# A nanobody against bacterial phosphoserine phosphatase 1

The nanobody covers a surface formed mostly by the C-terminal part of bacterial phosphoserine phosphatase 1. Short helices, loops and a terminal strand present nonpolar side chains, charged groups and open backbone there.

Target sequence: MLAPNVTIYFIRHGETDWNAAMRMQGQRDIPLNETGRAQAARNGRGLHESITNPDLYDYVASPLIRARETMEIVRGELGLPAAEYRTEPILKEIHFGEWEGFTWEELRAKAPEAIDARFDDPWNCTSPGGESYAMLSKRAEKWLISVKCDTVVVSHGGVSRCLRGLLLGLDHNEIPHLPVPQDQFLQINGNGLEWI

Starting nanobody: QVQLQESGGGLVQAGGSLRLSCTTSGRNLDTYKYSWFRQAPGEEREFVGAIFWLDGFTYYADSVKGRFTISRDNAKNTFYLQMNSLKTEDTAVYYCAARNALSGRPRNEPIYWGQGTQVTVSS

Predicted complex (target, then binder):
Amino acid sequence: MLAPNVTIYFIRHGETDWNAAMRMQGQRDIPLNETGRAQAARNGRGLHESITNPDLYDYVASPLIRARETMEIVRGELGLPAAEYRTEPILKEIHFGEWEGFTWEELRAKAPEAIDARFDDPWNCTSPGGESYAMLSKRAEKWLISVKCDTVVVSHGGVSRCLRGLLLGLDHNEIPHLPVPQDQFLQINGNGLEWI
Amino acid sequence: QVQLQESGGGLVQAGGSLRLSCTTSGRNLDTYKYSWFRQAPGEEREFVGAIFWLDGFTYYADSVKGRFTISRDNAKNTFYLQMNSLKTEDTAVYYCAARNALSGRPRNEPIYWGQGTQVTVSS
């Protein structure tokens, strides 16, 4: 699935106020908070220690502001011009549709049967106007196949879960629940995956 | 890296209830998936249910679904197995277990086991 001799560094964007409040963001354009900016800087420093020739990597981010801000901070820590990266819409977070802006607790109080169905089968279940994990996994796979050179990518928790599922052959029942720390980043190569 | 200790086992009559506890200690405890297993004499160890710590998602073996519930107490680093409507076939040594959910090589990730606690269901 990953091209031979290619390394991907996957960085989840830093914390936002909606992360801190446990609100579903999906494709809503919420910026980093101060904790998130510190997390992005920590990951940038860790990446600087991990790679020898940062100029030779491809840099791509989700177009959502929290990912772009994270990339710009990371590039600053690498000593690179902050804005010289590309965006790729296929890297946007899972679309939560009409559920965006709510916590799971709020939605469960309003629509308990719909939320129970989603938790029973998040792989196939969609929110109104949104995406299932199965749909996200298909677009994450398309992106992964397109990667032909060493790449630093900034994206989201759902995309991280799907990429890990594809690369490791994980069970669909487990993928939507995988932890995705925001103060570490993932190195992906032919040897597997390592959190840094 | 993680240490697990079960408690709460004992003797109970069929139809009764019992709650087991598993206290965890170690580093990065919130990155683990936690599970309950059981082993009756002469049988292989059998999966009972699991919880992903971070979001609280639980799932269960068919033989216990609807009767057993897993929950957690983050402040105490403890997760529980609430066993209701117990049957004599639930008699076993119950083990809690943990495996790191962040692993880049999940097949190679060690499973950490508790020492086990006996549950005996009398007719």

None of these binders has been made or assayed, so all structures and binding effects are predictions. Numbering is sequential along each chain and follows no antibody scheme.

At the start, K33 in the binder's CDR1 forms a salt bridge with target E174, CDR2 gathers around target H177, and CDR3 reaches target L168, P179 and W195. Each round tests a variant against the working design, the best so far.

## CDR2 and the H177 patch

Which way does predicted affinity move with F57W?

Upward, and W57 joins the working design. Binder F57 rests against target F119 and H177. Tryptophan keeps both contacts and also reaches target N173, which may explain its advantage over phenylalanine.

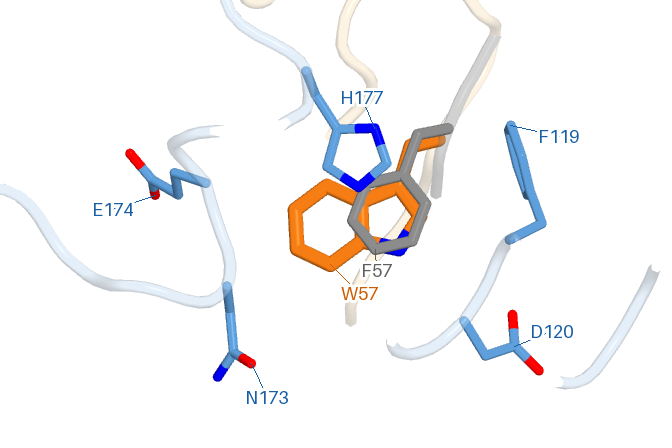
F57W, with the old side chain in gray, the new one in orange, and target residues including F119, N173 and H177 in blue. Here and below, any dashes link polar atoms that lie close in one sampled model; some don't hold up in repeat predictions, and the text doesn't count them.

True or false: the W57K variant is predicted to bind less tightly than the working design?

True, by a wide margin, so W57 stays. The ring that lies against target F119, N173 and H177 gives way to a flexible, positively charged chain. That charge may suit the patch poorly, but the variant cannot be placed reliably, so its contacts are unknown.

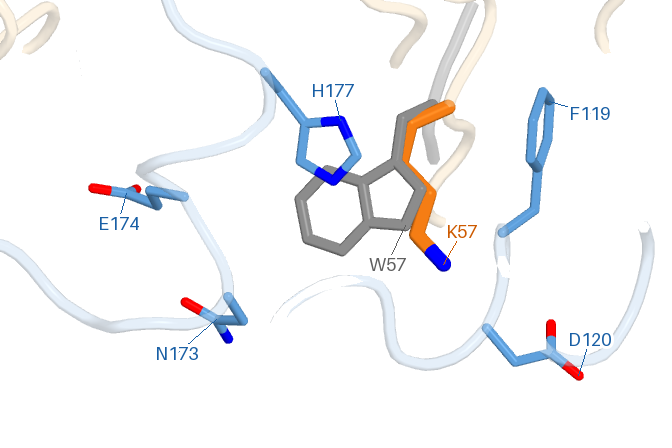
W57K beside target F119, N173 and H177.

## CDR3 and CDR2 around P179

How does L102E look for predicted binding?

Very poor, and the leucine is kept. Binder L102, in CDR3, nestles against target P179, P181 and W195, and its backbone hydrogen-bonds to W195. No dependable arrangement emerges for the glutamate variant, plausibly because a charge is costly to bury among those rings.

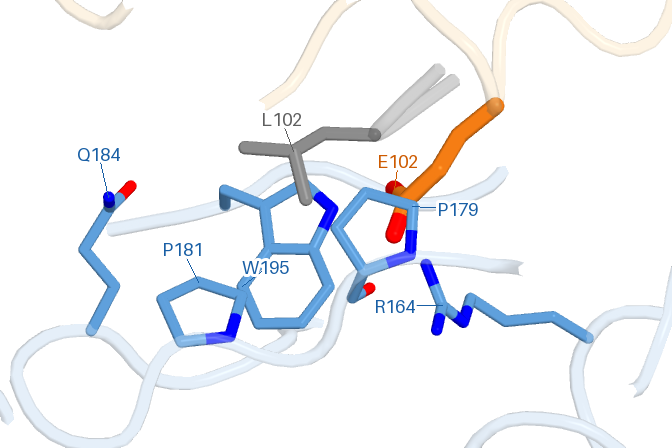
L102E laid onto the earlier design's pose, near target P179, P181 and W195.

In which direction do F52T and D55N together take the modelled affinity?

Steeply downward, so neither is retained. In CDR2, F52 leans on target E174 and H177, while D55 touches H177 and hydrogen-bonds to it. The variant gives up both a ring and a negative charge, and its position on the target is uncertain. Either substitution, or both, could be responsible.

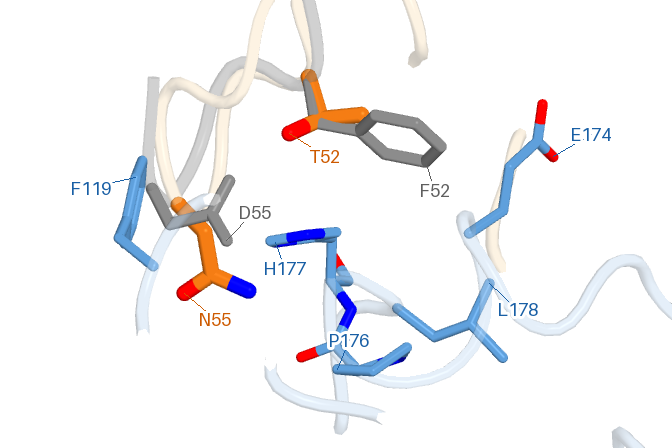
F52T and D55N laid onto the earlier design's pose, near target E174, H177 and L178.

## CDR3 between L168 and the terminal strand

True or false: P106R with R107G is expected to weaken binding?

False; predicted binding is much tighter, and both are carried forward. Binder R106 keeps the proline's contact with target L168 and adds a hydrogen bond to the backbone of target L167. Binder R107 has no steady partner, whereas G107 makes a backbone-to-backbone hydrogen bond with L168. Removing a rigid proline and adding a pliable glycine may let the loop settle against the helix, though the two effects cannot be separated here.

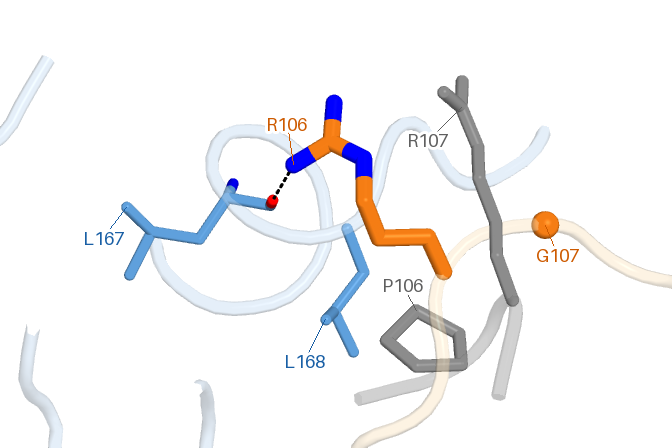
P106R and R107G at target L167 and L168, with the old binder laid onto the new pose.

What is the outlook for binding with G104E and R106L?

Poor: predicted binding deteriorates sharply, and the pair is dropped. Binder E104 presses on target L193, which glycine only grazes. Binder L106 lies against target L170 and L178 in place of arginine's contacts with L167 and L168, and binder G107 loses its bond to L168. The new contacts apparently fail to repay those losses.

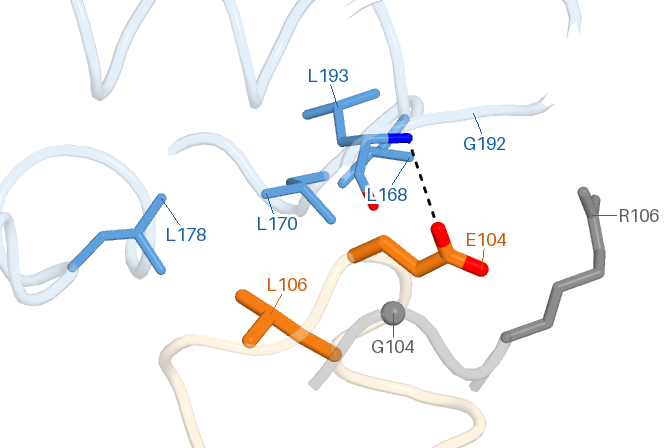
G104E and R106L near target L168, L170, L178 and L193, with the old binder laid onto the new pose.

Where does computed affinity go with G107Y?

Down, so G107 remains. The tyrosine hydrogen-bonds to the backbone of target L193 in place of glycine's bond to target L168, and the nanobody shifts. Binder L102 gains a backbone bond to target R164 as binder A101 loses one, and binder R106 meets target G192. Binder K33 and Y59 no longer press against target E174. A bulky residue here seems to disturb even distant contacts.

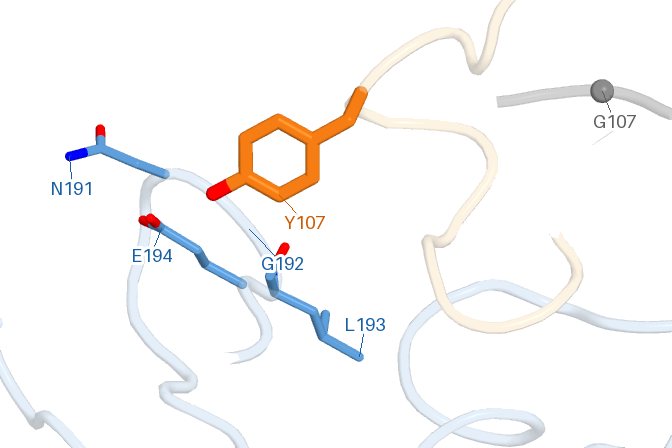
G107Y near target G192, L193 and E194, with the old binder laid onto the new pose.

## Both loops at the E174 helix

True or false: combining W57L with N108R lowers predicted affinity?

True, and greatly, so the working design stands. Binder W57 now hydrogen-bonds to the backbone of target F119 and touches F119, N173 and H177. Binder N108, in CDR3, brushes target G169, L170, D171 and E174. One side chain shrinks while the other grows and gains a charge, but without a trustworthy model of the complex the cause stays open.

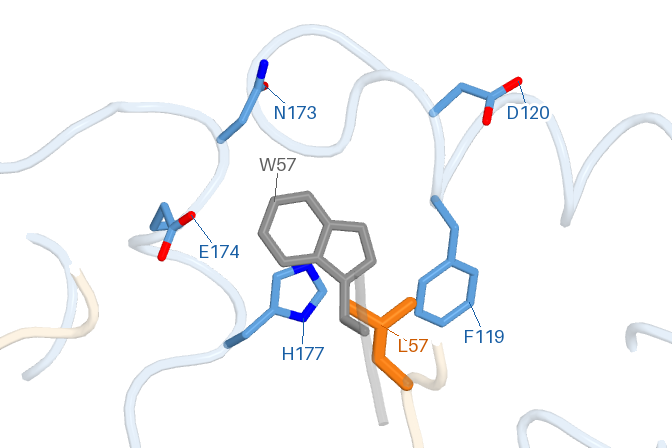
W57L beside target F119, N173 and H177.

## CDR3 at L193 and W195

How does S103H look for binding?

Poor; predicted binding is far weaker, and serine stays. Binder S103 skims target L168, and histidine adds only glancing contact with target L193 and W195. These light touches explain little. However, binder G107 loses its bond to target L168, suggesting that the larger residue unsettles the loop.

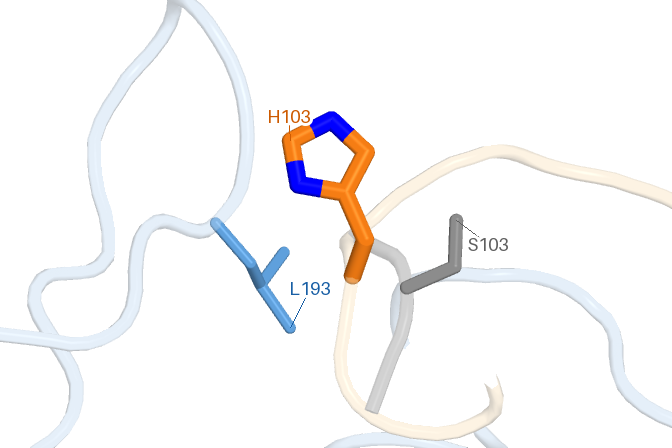
S103H beside target L193.

Which way does L102N move the expected affinity?

Downward, and L102 is retained. Asparagine keeps the contacts with target P179 and W195, including the backbone bond, and adds a hydrogen bond to target R164. It loses target P181, while the backbone bonds from binder A101 to target R164 and from binder G107 to target L168 disappear. Together with L102E, this suggests a preference for a nonpolar side chain.

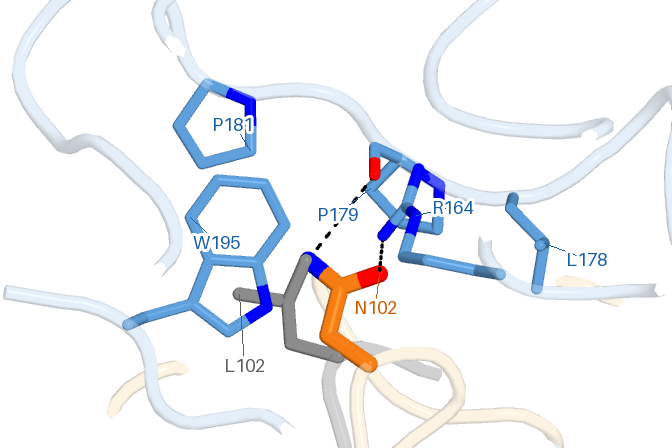
L102N among target R164, P179, P181 and W195.

True or false: the variant with G104T and I111D is modelled to bind less tightly?

False; it is predicted to bind more tightly, and both substitutions enter the working design. Where glycine only grazes target L168 and L193, binder T104 sits against L193 and hydrogen-bonds to its backbone. Binder N108 gains a bond to the backbone of target G169, while binder D55 loses its packing against target H177. Binder position 111 has no steady contact before or after, so threonine is the likelier contributor, but this round does not isolate it.

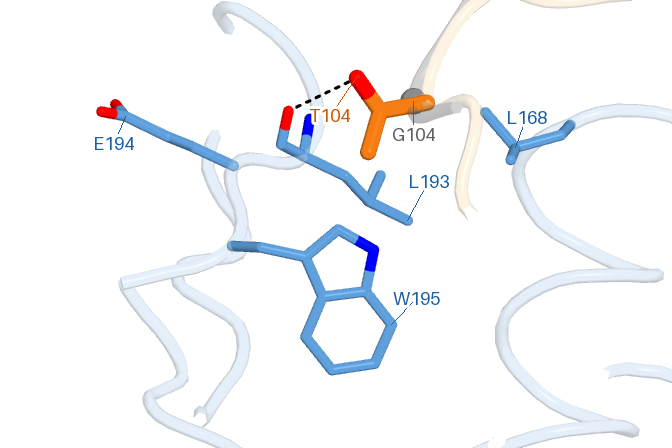
G104T near target L168, L193 and W195.

## CDR2 between F119 and H177

What are the prospects for binding with W57Q?

Promising: predicted binding improves, and Q57 is carried forward. Glutamine gives up tryptophan's contacts with target F119, P122 and N173, but stays against target H177 and hydrogen-bonds to it. Binder F52 now reaches target L178 and P179, and binder Y59 meets target N173. Hydrogen bonds from binder D55 to target H177 and from Y59 to target E174 are lost. A neutral partner for H177 and better-seated neighbors may outweigh the large ring's coverage.

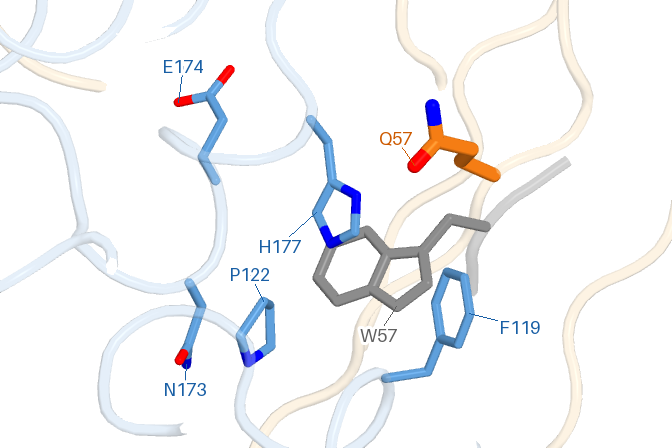
W57Q near target F119, P122, N173 and H177.

## CDR3 from E194 to L167

In which direction does predicted affinity move with T104R and N108T?

Far downward, so neither is kept. Binder R104 still touches target L193 and forms a salt bridge with target E194, but lacks threonine's bond to the L193 backbone. Binder N108 hydrogen-bonds to the backbone of target G169 and D171 and to the D171 side chain, whereas T108 hardly reaches them. Binder Y59 also leaves target H177. The lost hydrogen bonds may matter more than the new salt bridge.

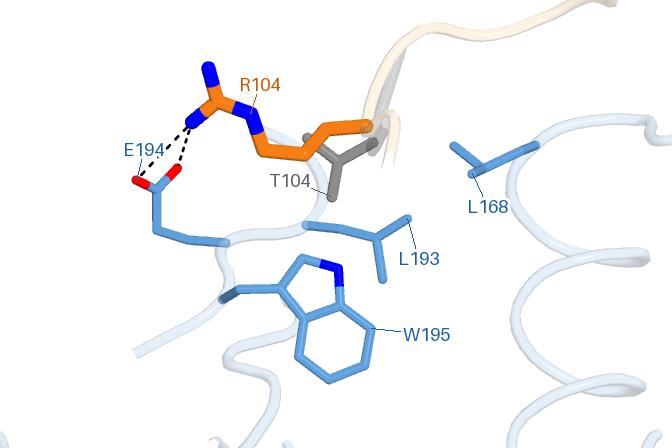
T104R beside target L193, E194 and W195.

True or false: R106Q loosens binding in the model?

False; predicted binding is roughly equal, and R106 stays. In the current working design, this arginine simply rests on target L168. Glutamine does likewise and adds a hydrogen bond to the backbone of target L167, with no evident benefit.

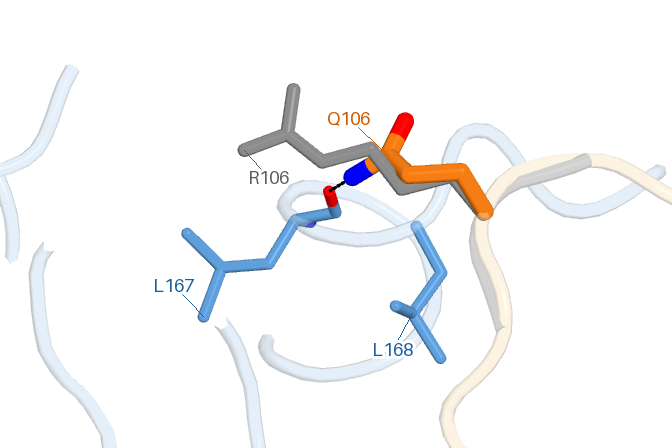
R106Q beside target L167 and L168.

How does R106S look for binding?

Unremarkable, with predicted binding about the same, so R106 is kept. Serine makes only faint contact with target L167 and L168, where arginine lies against L168. This tolerance suggests that the earlier gain from P106R and R107G owes more to losing proline or gaining glycine than to the new arginine.

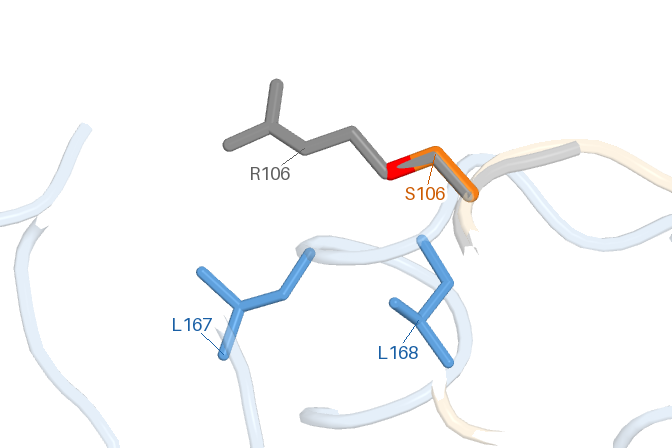
R106S beside target L167 and L168.

## The whole interface

The best design overall carries F57Q, G104T, P106R, R107G and I111D. It is predicted to bind far better than the start, and its interface is modelled with confidence.

Final nanobody: QVQLQESGGGLVQAGGSLRLSCTTSGRNLDTYKYSWFRQAPGEEREFVGAIFWLDGQTYYADSVKGRFTISRDNAKNTFYLQMNSLKTEDTAVYYCAARNALSTRRGNEPDYWGQGTQVTVSS

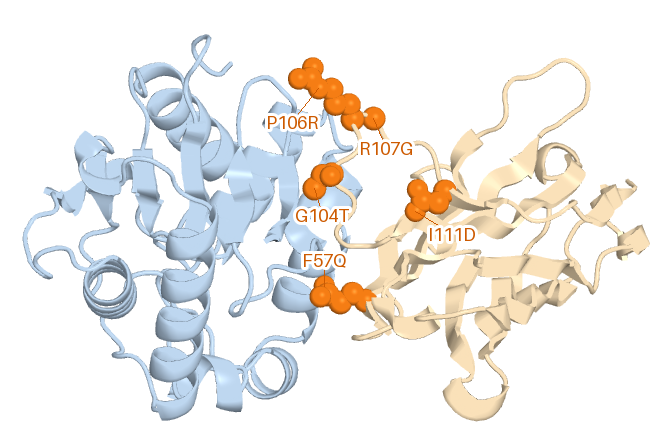
The final complex, with the target in pale blue, the binder in pale orange, and side chains that differ from the start as orange spheres.

Around target E174 and H177, the predictions favor a binder with aromatic F52 and Y59 beside a neutral hydrogen-bonding residue at position 57, where glutamine outranks tryptophan and tryptophan outranks phenylalanine. Salt bridges from binder K33 to target E174 and from framework K65 to target D120 accompany them, although no round varies those lysines.

In CDR3, the predictions favor nonpolar L102 against target P179, P181 and W195, together with compact residues that bond to the target's backbone: T104 to L193, G107 to L168, and N108 to G169 and D171. Binder position 106 accepts arginine, glutamine or serine.

They disfavor lysine at binder position 57, polar or charged replacements at 102, bulky rings at 103 or 107, and the joint loss of F52 and D55. Every variant seen to lose the bond between binder G107 and target L168 is predicted to bind more weakly, so new contacts appear to be a poor trade for it.